Mutating a minibinder against dehydrogenase/reductase SDR family member 6

Target, from Haemaphysalis longicornis: MLEAGVTDGAIVNISSQIAKSITPGYCTYVTSKGAIEALTRSMAVELAPYGIRCNIVAPGITNTPKATLLPENFLRSAEKNTPFGRAARPEEVATVVAFLCSPESSYVVGETINVA

Starting binder, 67 residues: MLPPELIELLNLAASLLGGLDYEMVIVADQSTGYAIIKKDEDDSDLVKAILKALREIGITDIELIKN

Computed backbone of the complex, before any changes:
């Protein structure tokens, strides 16, 4: 039970981008994403009475040094399959995270926001 | 500061997901300006961008915790 003075709390789970798994094993990726989403939704319900919101940012491919660890053909294919044809910049993900941590998202609860 | 019970819950959740693909978990409290970022590994570009964005909204006391 939460008893201390958290009054404007926000939790943001960032689901994995493809960069962590270089294997095209969709079951591992889908399982992790599904588990994070289910956990976040449960926490959102449990923590809402304490004024704590829980949400997910689900980035697609993001332009970081970690992305260079992907096989070249995989990275190119993933970028081509995005609507903008490019990886997101890290700041494009980060600003959504900050929005979810701010009072401006006060009614966004238990949601997954795709940044892709 | 975040309550110890919340920190323990988030550590338990991160532990349960430790074999799963996730980048990080951010726990923030705008009213105190405190945040915890729990991450699977050091991804300096994304972490730097998040730190900058959080500081811009007044969250300046940020702890980084690695899995």
């Amino acid at each position: 039970m939460l008893e201390a003075g958290v009054t404007d709390g926000a939790i943001v789970n960032i689901s994995s981008q493809i960069a962590k798994s270089i294997t095209p094993g969709y079951c591992t990726y889908v399982t992790s994403k599904g588990a994070i989403e289910a956990l976040t939704r449960s926490m959102a319900v449990e923590l809402a009475p304490y004024g704590i919101r829980c949400n997910i940012v689900a980035p697609g491919i993001t332009n970081t040094p970690k992305a260079t660890l992907l096989p070249e053909n995989f990275l190119r294919s993933a970028e081509k399959n995005t609507p903008f044809g490019r990886a997101a910049r890290p700041e494009e993900v980060a600003t959504v995270v900050a929005f979810l941590c701010s009072p401006e998202s006060s009614y966004v609860v238990g949601e997954t926001i795709n940044v892709a | 500061m975040l309550p110890p019970e919340l920190i323990e819950l988030l550590n338990l959740a991160a532990s349960l997901l430790g074999g799963l693909d996730y980048e990080m978990v951010i726990v923030a409290d705008q009213s105190t300006g405190y945040a915890i970022i729990k991450k699977d590994e050091d991804d300096s570009d994304l972490v730097k961008a998040i730190l900058k964005a959080l500081r811009e909204i007044g969250i300046t006391d940020i702890e980084l915790i690695k899995n």

The binder lays a strand, from Glu23 onward, alongside the target's Ala10 to Ile14. Its first helix covers target Ile36, Leu39 and Leu47, and its second covers target Pro90 to Cys101. All structures and binding changes here are computed predictions, not laboratory measurements.

Each round mutates the template, the best design so far. Mutations come in groups, so explanations are inferences. Residues not marked as the target's are the binder's.

1. Q: Is the interaction likely to be reinforced by histidine in place of Leu9, phenylalanine in place of Tyr22, aspartate in place of Glu23 and proline in place of Asp29? The first three touch target Leu47, Ile36 and Ile14, respectively.

A: No, likely undermined. Asp23 gains a salt bridge to target Lys20 but loses the backbone hydrogen bond to target Ile14, and His9 finds no steady partner. Lost packing and strand pairing may be responsible.

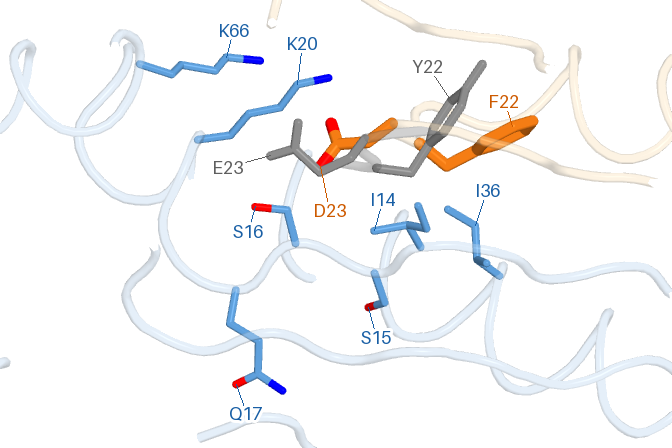
Aspartate for Glu23 and phenylalanine for Tyr22 near target Ile14, Lys20 and Ile36, with old side chains gray, new ones orange and target residues blue. In every panel, a dashed line is a polar contact in that particular model; the description keeps to bonds found in a majority of the models.

2. Q: How does binding shift, if at all, with phenylalanine in place of Glu5 and Leu17, alanine in place of Val25 and proline in place of Val27? Leu17 touches target Ile36 and Leu39; the valines touch target Asn13 and Ile11.

A: Predicted binding shifts sharply downward. The binder moves, and Glu23 and Met24 unpair from target Ile14. Proline, lacking a backbone NH, plausibly disrupts the strand.

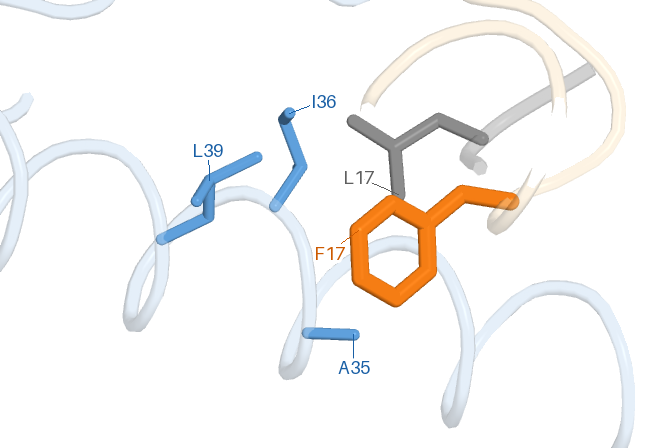
Phenylalanine for Leu17 near target Ala35, Ile36 and Leu39.

3. Q: Verdict on histidine in place of Leu17 and Ile26, leucine in place of Asp21 and phenylalanine in place of Tyr22? Ile26 pairs with target Val12 and rests against target Ile14 and Val97.

A: Strongly detrimental, as modelled. The binder is displaced, His26 meets target Val6 instead, and pairing with target Ile14 disappears. Polar histidine probably suits this hydrophobic patch poorly.

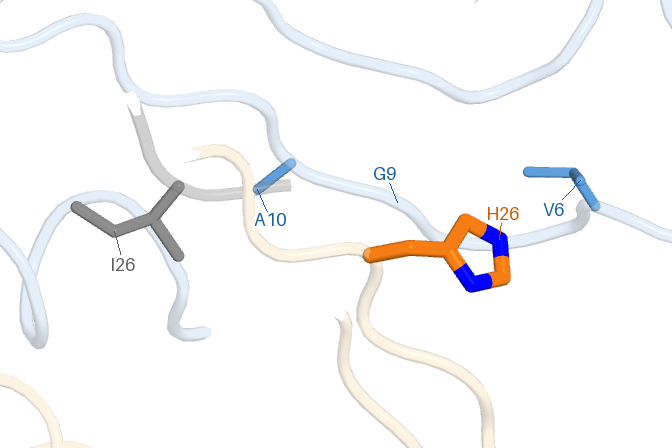
Histidine for Ile26 near target Val6, Gly9 and Ala10, with the old binder overlaid.

4. Q: Is binding worse than the template's with tyrosine in place of Leu2, leucine in place of Gln30, valine in place of Ile50 and lysine in place of Ala53? Gln30 pairs with target Asp8; the last two touch target Ala94.

A: No, the predictions are comparable. Leu30 keeps the backbone bond, Val50 loses target Val97 and Lys53 adds target Thr95. These small changes may balance.

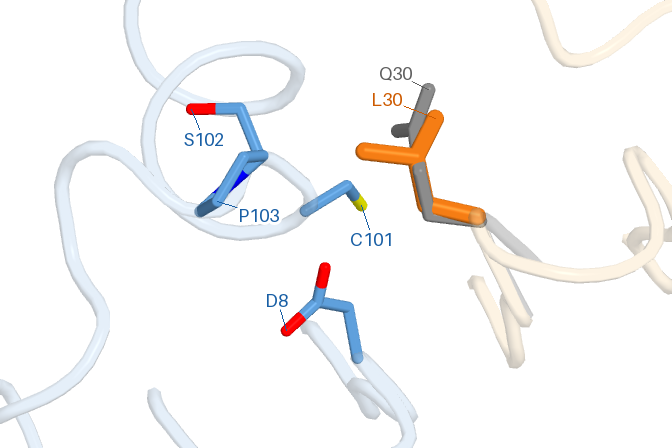
Leucine for Gln30 near target Asp8, Ser102 and Pro103.

5. Q: How should a variant rank with valine in place of Glu5, glycine in place of Leu10, threonine in place of Glu23 and tryptophan in place of Ile50? Leu10 touches target Ile11, and Ile50 target Ala94 and Val97.

A: Below the template in predicted binding. Gly10 makes no steady contact, Trp50 reaches target Ile14, and Ile26 loses target Val97. Glycine may loosen the helix while tryptophan crowds the strand.

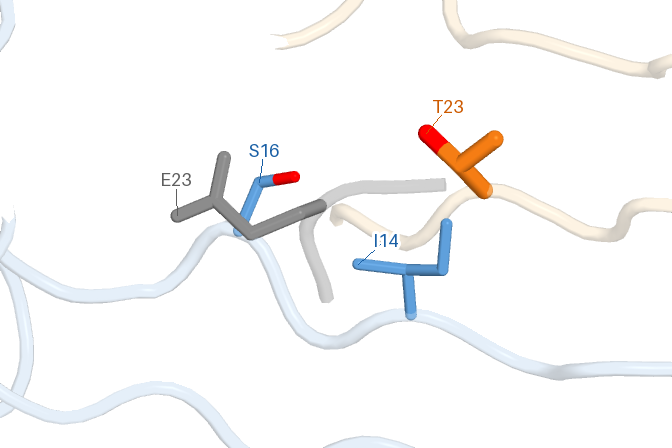
Threonine for Glu23 near target Ile14 and Ser16, with the old binder overlaid.

6. Q: Is the interaction likely to be reinforced by isoleucine in place of Ala13 and Tyr22, phenylalanine in place of Ile26 and valine in place of Gln30? Ala13 touches target Leu39; the last two pair with target Val12 and Asp8.

A: No, likely undermined. Ile13 reaches target Met43, but those backbone pairings vanish. The ring at 26 may be too bulky.

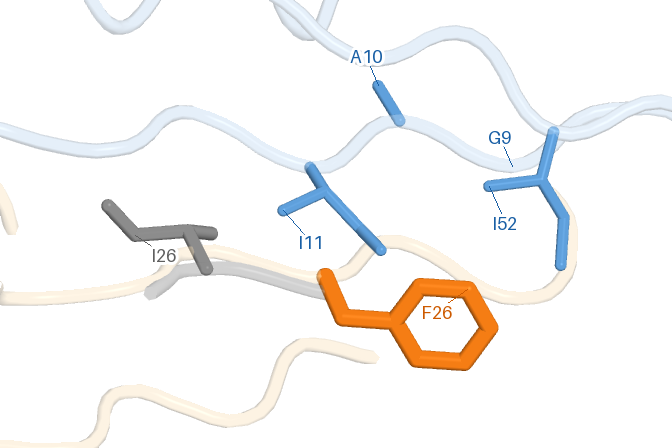
Phenylalanine for Ile26 near target Ala10 and Ile11, with the old binder overlaid.

7. Q: How does binding shift with lysine in place of Gly18, glycine in place of Asp21, glutamate in place of Asp40 and serine in place of Ala53? Both loop aspartates contact target Lys20.

A: Predicted binding hardly shifts. Those contacts fade, while Ser53 still touches target Ala94, suggesting that the loop contacts are dispensable here.

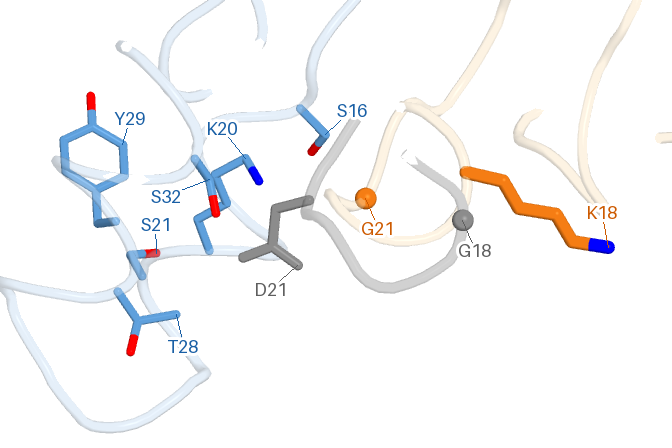
Glycine for Asp21 and lysine for Gly18 near target Lys20 and Ser32.

8. Q: Verdict on glutamine in place of Glu23, tyrosine in place of Ala28, methionine in place of Ile50 and arginine in place of Ala53? Ala28 pairs with target Ala10 and nestles against target Cys101.

A: Detrimental, by prediction. Arg53 hydrogen-bonds to target Thr95, but Tyr28 and Ile57 no longer rest against target Cys101. Position 28 probably has little room.

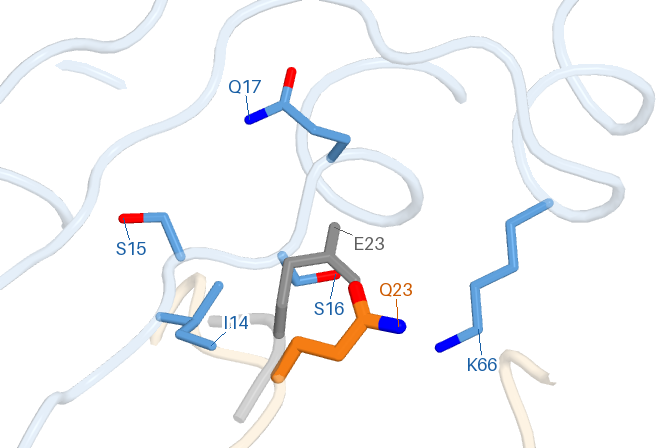
Glutamine for Glu23 near target Ile14, Ser16 and Lys66.

9. Q: Is binding worse with arginine in place of Glu8 and Leu16, leucine in place of Val25 and alanine in place of Gln30? The two helix residues lack steady partners; Val25 touches target Asn13, and Gln30 target Asp8 and Pro103.

A: No, it is predicted to be better, and this becomes the template. Arg8 forms a salt bridge with target Glu3, and Arg16 with target Glu46 while lying against target Met43. Leu25 and Ala30 keep the earlier contacts. Complementary charge plausibly helps.

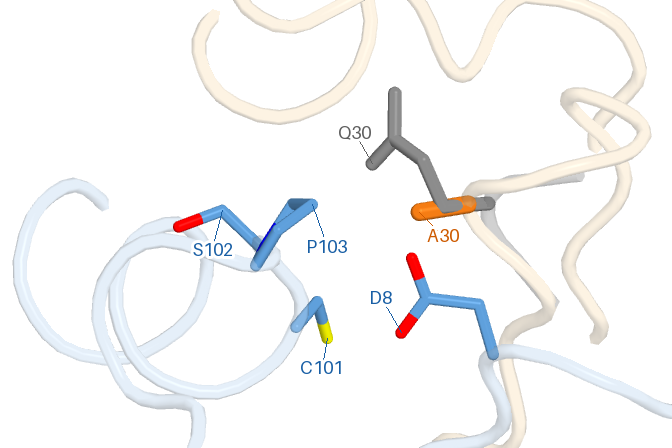
Alanine for Gln30 near target Asp8 and Pro103.

10. Q: How should a variant rank with lysine in place of Arg8, tyrosine in place of Leu25 and serine in place of Asp43 and Ile59? The first three contact target Glu3, Asn13 and Thr64, respectively.

A: Far below the template, as computed. The binder cannot be placed reliably, so contacts offer no explanation.

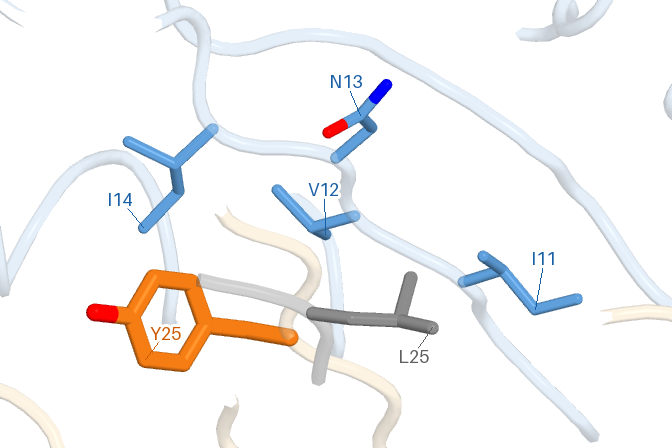
Tyrosine for Leu25 near target Ile11 and Asn13.

11. Q: Is the interaction likely to be reinforced by tryptophan in place of Ile26, leucine in place of Val27, methionine in place of Asp29 and phenylalanine in place of Leu46? Their respective partners include target Ile14, Ile11, Thr7 and Pro90.

A: No, likely severely undermined. No trustworthy arrangement emerges. Overcrowding by larger side chains is one guess.

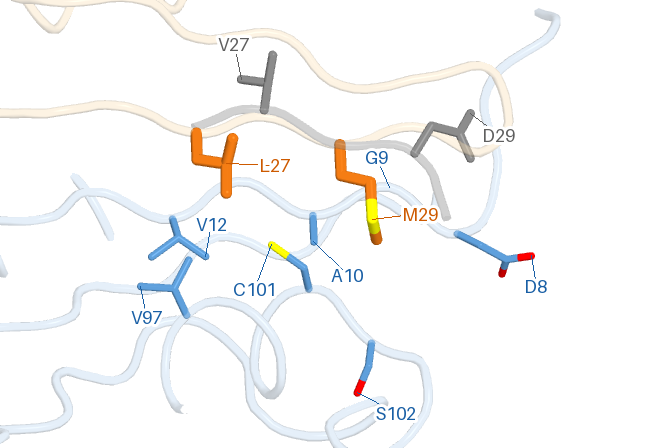
Methionine for Asp29 and leucine for Val27 near target Asp8, Ala10 and Val12.

12. Q: How does binding shift with glutamate in place of Pro4, arginine in place of Ile7 and Lys52, and glutamine in place of Ala13? Of these helix residues, only Ala13 has a steady partner, target Ile11.

A: Predicted binding shifts upward, making this the template. Gln13 spans target Ile11 and Met43, Leu17 regains target Ile36, and Glu23 reaches target Lys66. Glutamine's length may improve the fit, though the other mutations could act indirectly.

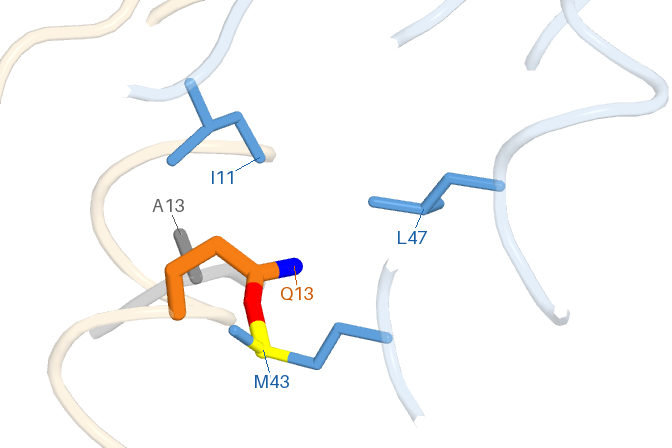
Glutamine for Ala13 near target Ile11, Met43 and Leu47.

13. Q: Verdict on valine in place of Gln13 and Arg16, aspartate in place of Glu23 and histidine in place of Asp29? Arg16 and Glu23 form salt bridges with target Glu46 and Lys66.

A: Neutral in the prediction, so the template stays. Those bridges go, but both valines preserve the packing around target Met43, and His29 bonds to target Thr7. Retained packing and new contacts may compensate.

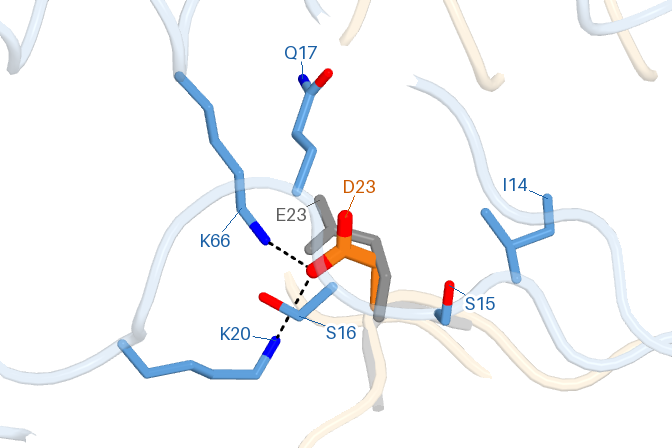
Aspartate for Glu23 near target Ile14, Ser16 and Lys66.

14. Q: Is binding worse with glutamate in place of Arg16 and Ala28, phenylalanine in place of Glu23 and glycine in place of Ser31? Arg16 engages target Glu46, and Ala28 target Ala10 and Cys101.

A: Yes, far worse as modelled. The binder moves, Glu16 disengages and Glu28 loses its strand pairing. Target Glu46 may repel Glu16, and Glu28 brings charge into an apparently tight space.

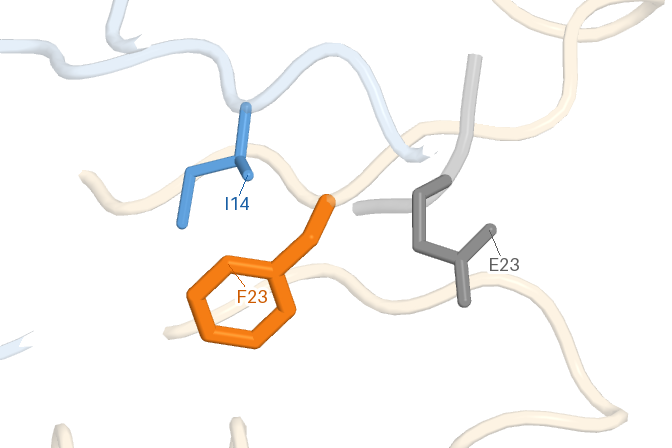
Phenylalanine for Glu23 near target Ile14, with the old binder overlaid.

15. Q: How should a variant rank with asparagine in place of Asp21, valine in place of Ile26, arginine in place of Asp29 and methionine in place of Ile59? Asp21 bridges to target Lys20; Ile26 touches target Ile14.

A: Below the template in expected binding. Arg29 bridges to target Asp8, but Val26 falls short of target Ile14, and positions 21 and 23 lose their salt bridges. The losses may add up.

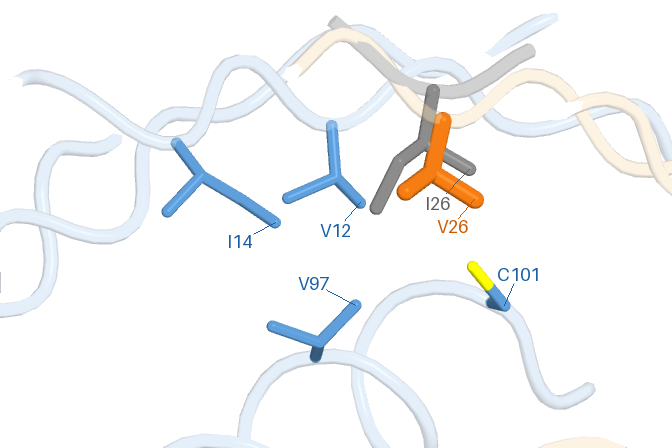
Valine for Ile26 near target Val12, Ile14 and Val97.

16. Q: Is the interaction likely to be reinforced by lysine in place of Tyr22, glutamine in place of Glu23, leucine in place of Ile26 and glycine in place of Ala30? Their backbones bond to target Lys20, Ile14, Val12 and Asp8, respectively.

A: No, likely undermined. Leu26 trades target Ile14 for target Cys101, while Lys22 and Gly30 lose their bonds. Shape at 26 may matter as well as hydrophobicity.

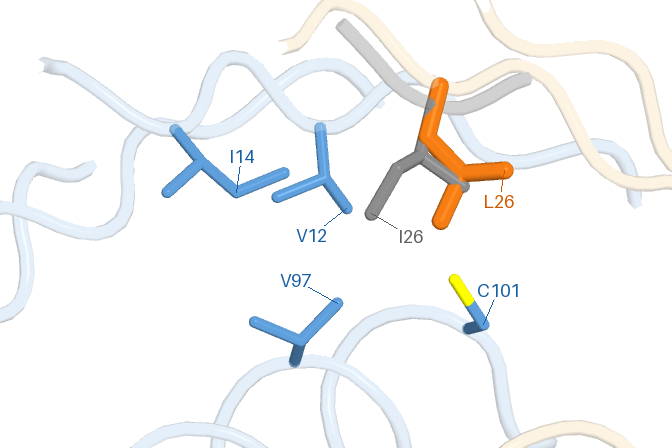
Leucine for Ile26 near target Ile14 and Cys101.

17. Q: How does binding shift with aspartate in place of Glu5, phenylalanine in place of Tyr22, lysine in place of Val27 and glutamate in place of Asp40? Val27 touches target Ile11; Asp40 bridges to target Lys20 and Lys66.

A: Predicted binding shifts downward. Lys27 still meets target Ile11, but Gln13 loses it, Arg16 leaves target Met43 and Glu40 disengages. Charge at 27 may unsettle the neighboring hydrophobic packing.

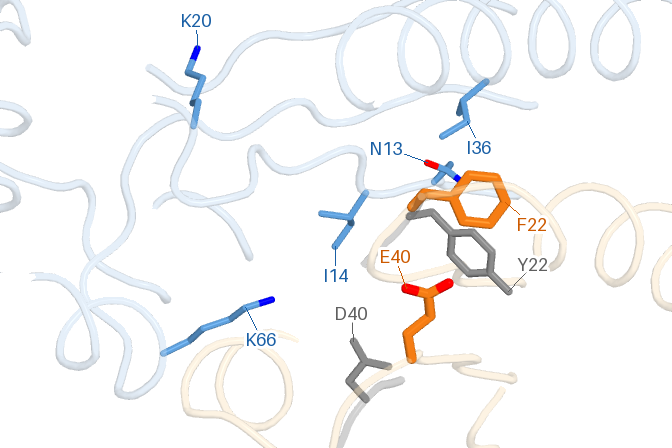
Phenylalanine for Tyr22 and glutamate for Asp40 near target Asn13, Lys20 and Lys66.

18. Q: Verdict on isoleucine in place of Met1 and Tyr22, lysine in place of Leu25 and aspartate in place of Ala28? Met1 touches target Leu2, Thr7 and Ile52; the last two touch target Asn13 and Cys101.

A: Highly detrimental, by prediction. With no dependable placement, contacts cannot say why, though burying charge along the strand could be costly.

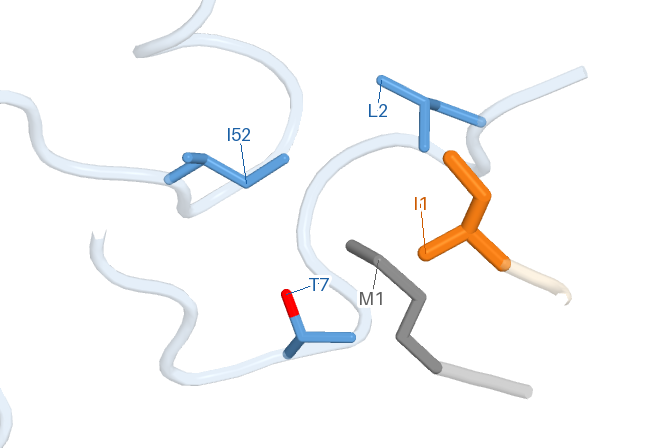
Isoleucine for Met1 near target Leu2, Thr7 and Ile52, with the variant overlaid on the template's pose.

The best design carries the mutations of rounds 9 and 12. It has a confidently modelled interface and is predicted to bind better than the start.

Final binder: MLPEELRRLLNLQASRLGGLDYEMLIVADASTGYAIIKKDEDDSDLVKAILRALREIGITDIELIKN

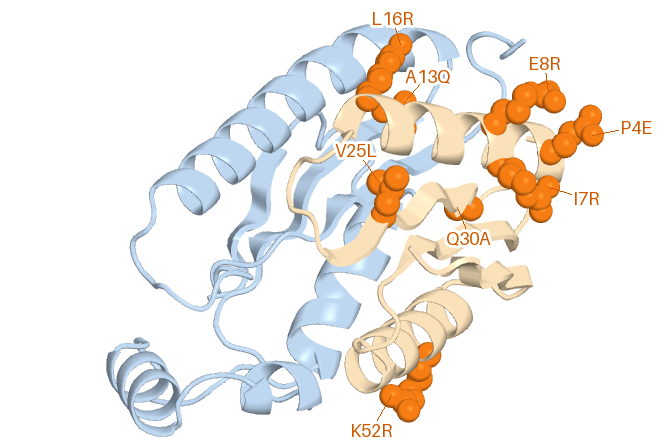
The final complex, target pale blue and binder pale orange, with side chains that differ from the start as orange spheres.

The predictions favor an intact binder strand, with positions 23, 24, 26 and 28 pairing with target Ile14, Val12 and Ala10. They favor leucine or valine at 25, isoleucine at 26, valine at 27 and a small alanine at 28. Every group that replaces Tyr22, Ile26, Val27 or Ala28 fares worse, although no mutation is tested alone.

On the first helix, the favored design keeps Leu9 and Leu17 against hydrophobic target residues, covers target Met43 from positions 13 and 16, and offers arginine to target Glu46, though valines at 13 and 16 appear tolerated. On the second, nonpolar Leu46, Ile50, Leu54 and Ile57 cover target Pro90 to Cys101. Acidic side chains complement target Lys20 and Lys66 but seem more negotiable. The predictions argue against proline, aromatic rings or charges at 25 to 28, glycine at 10, extra bulk at 50 and an acid facing target Glu46.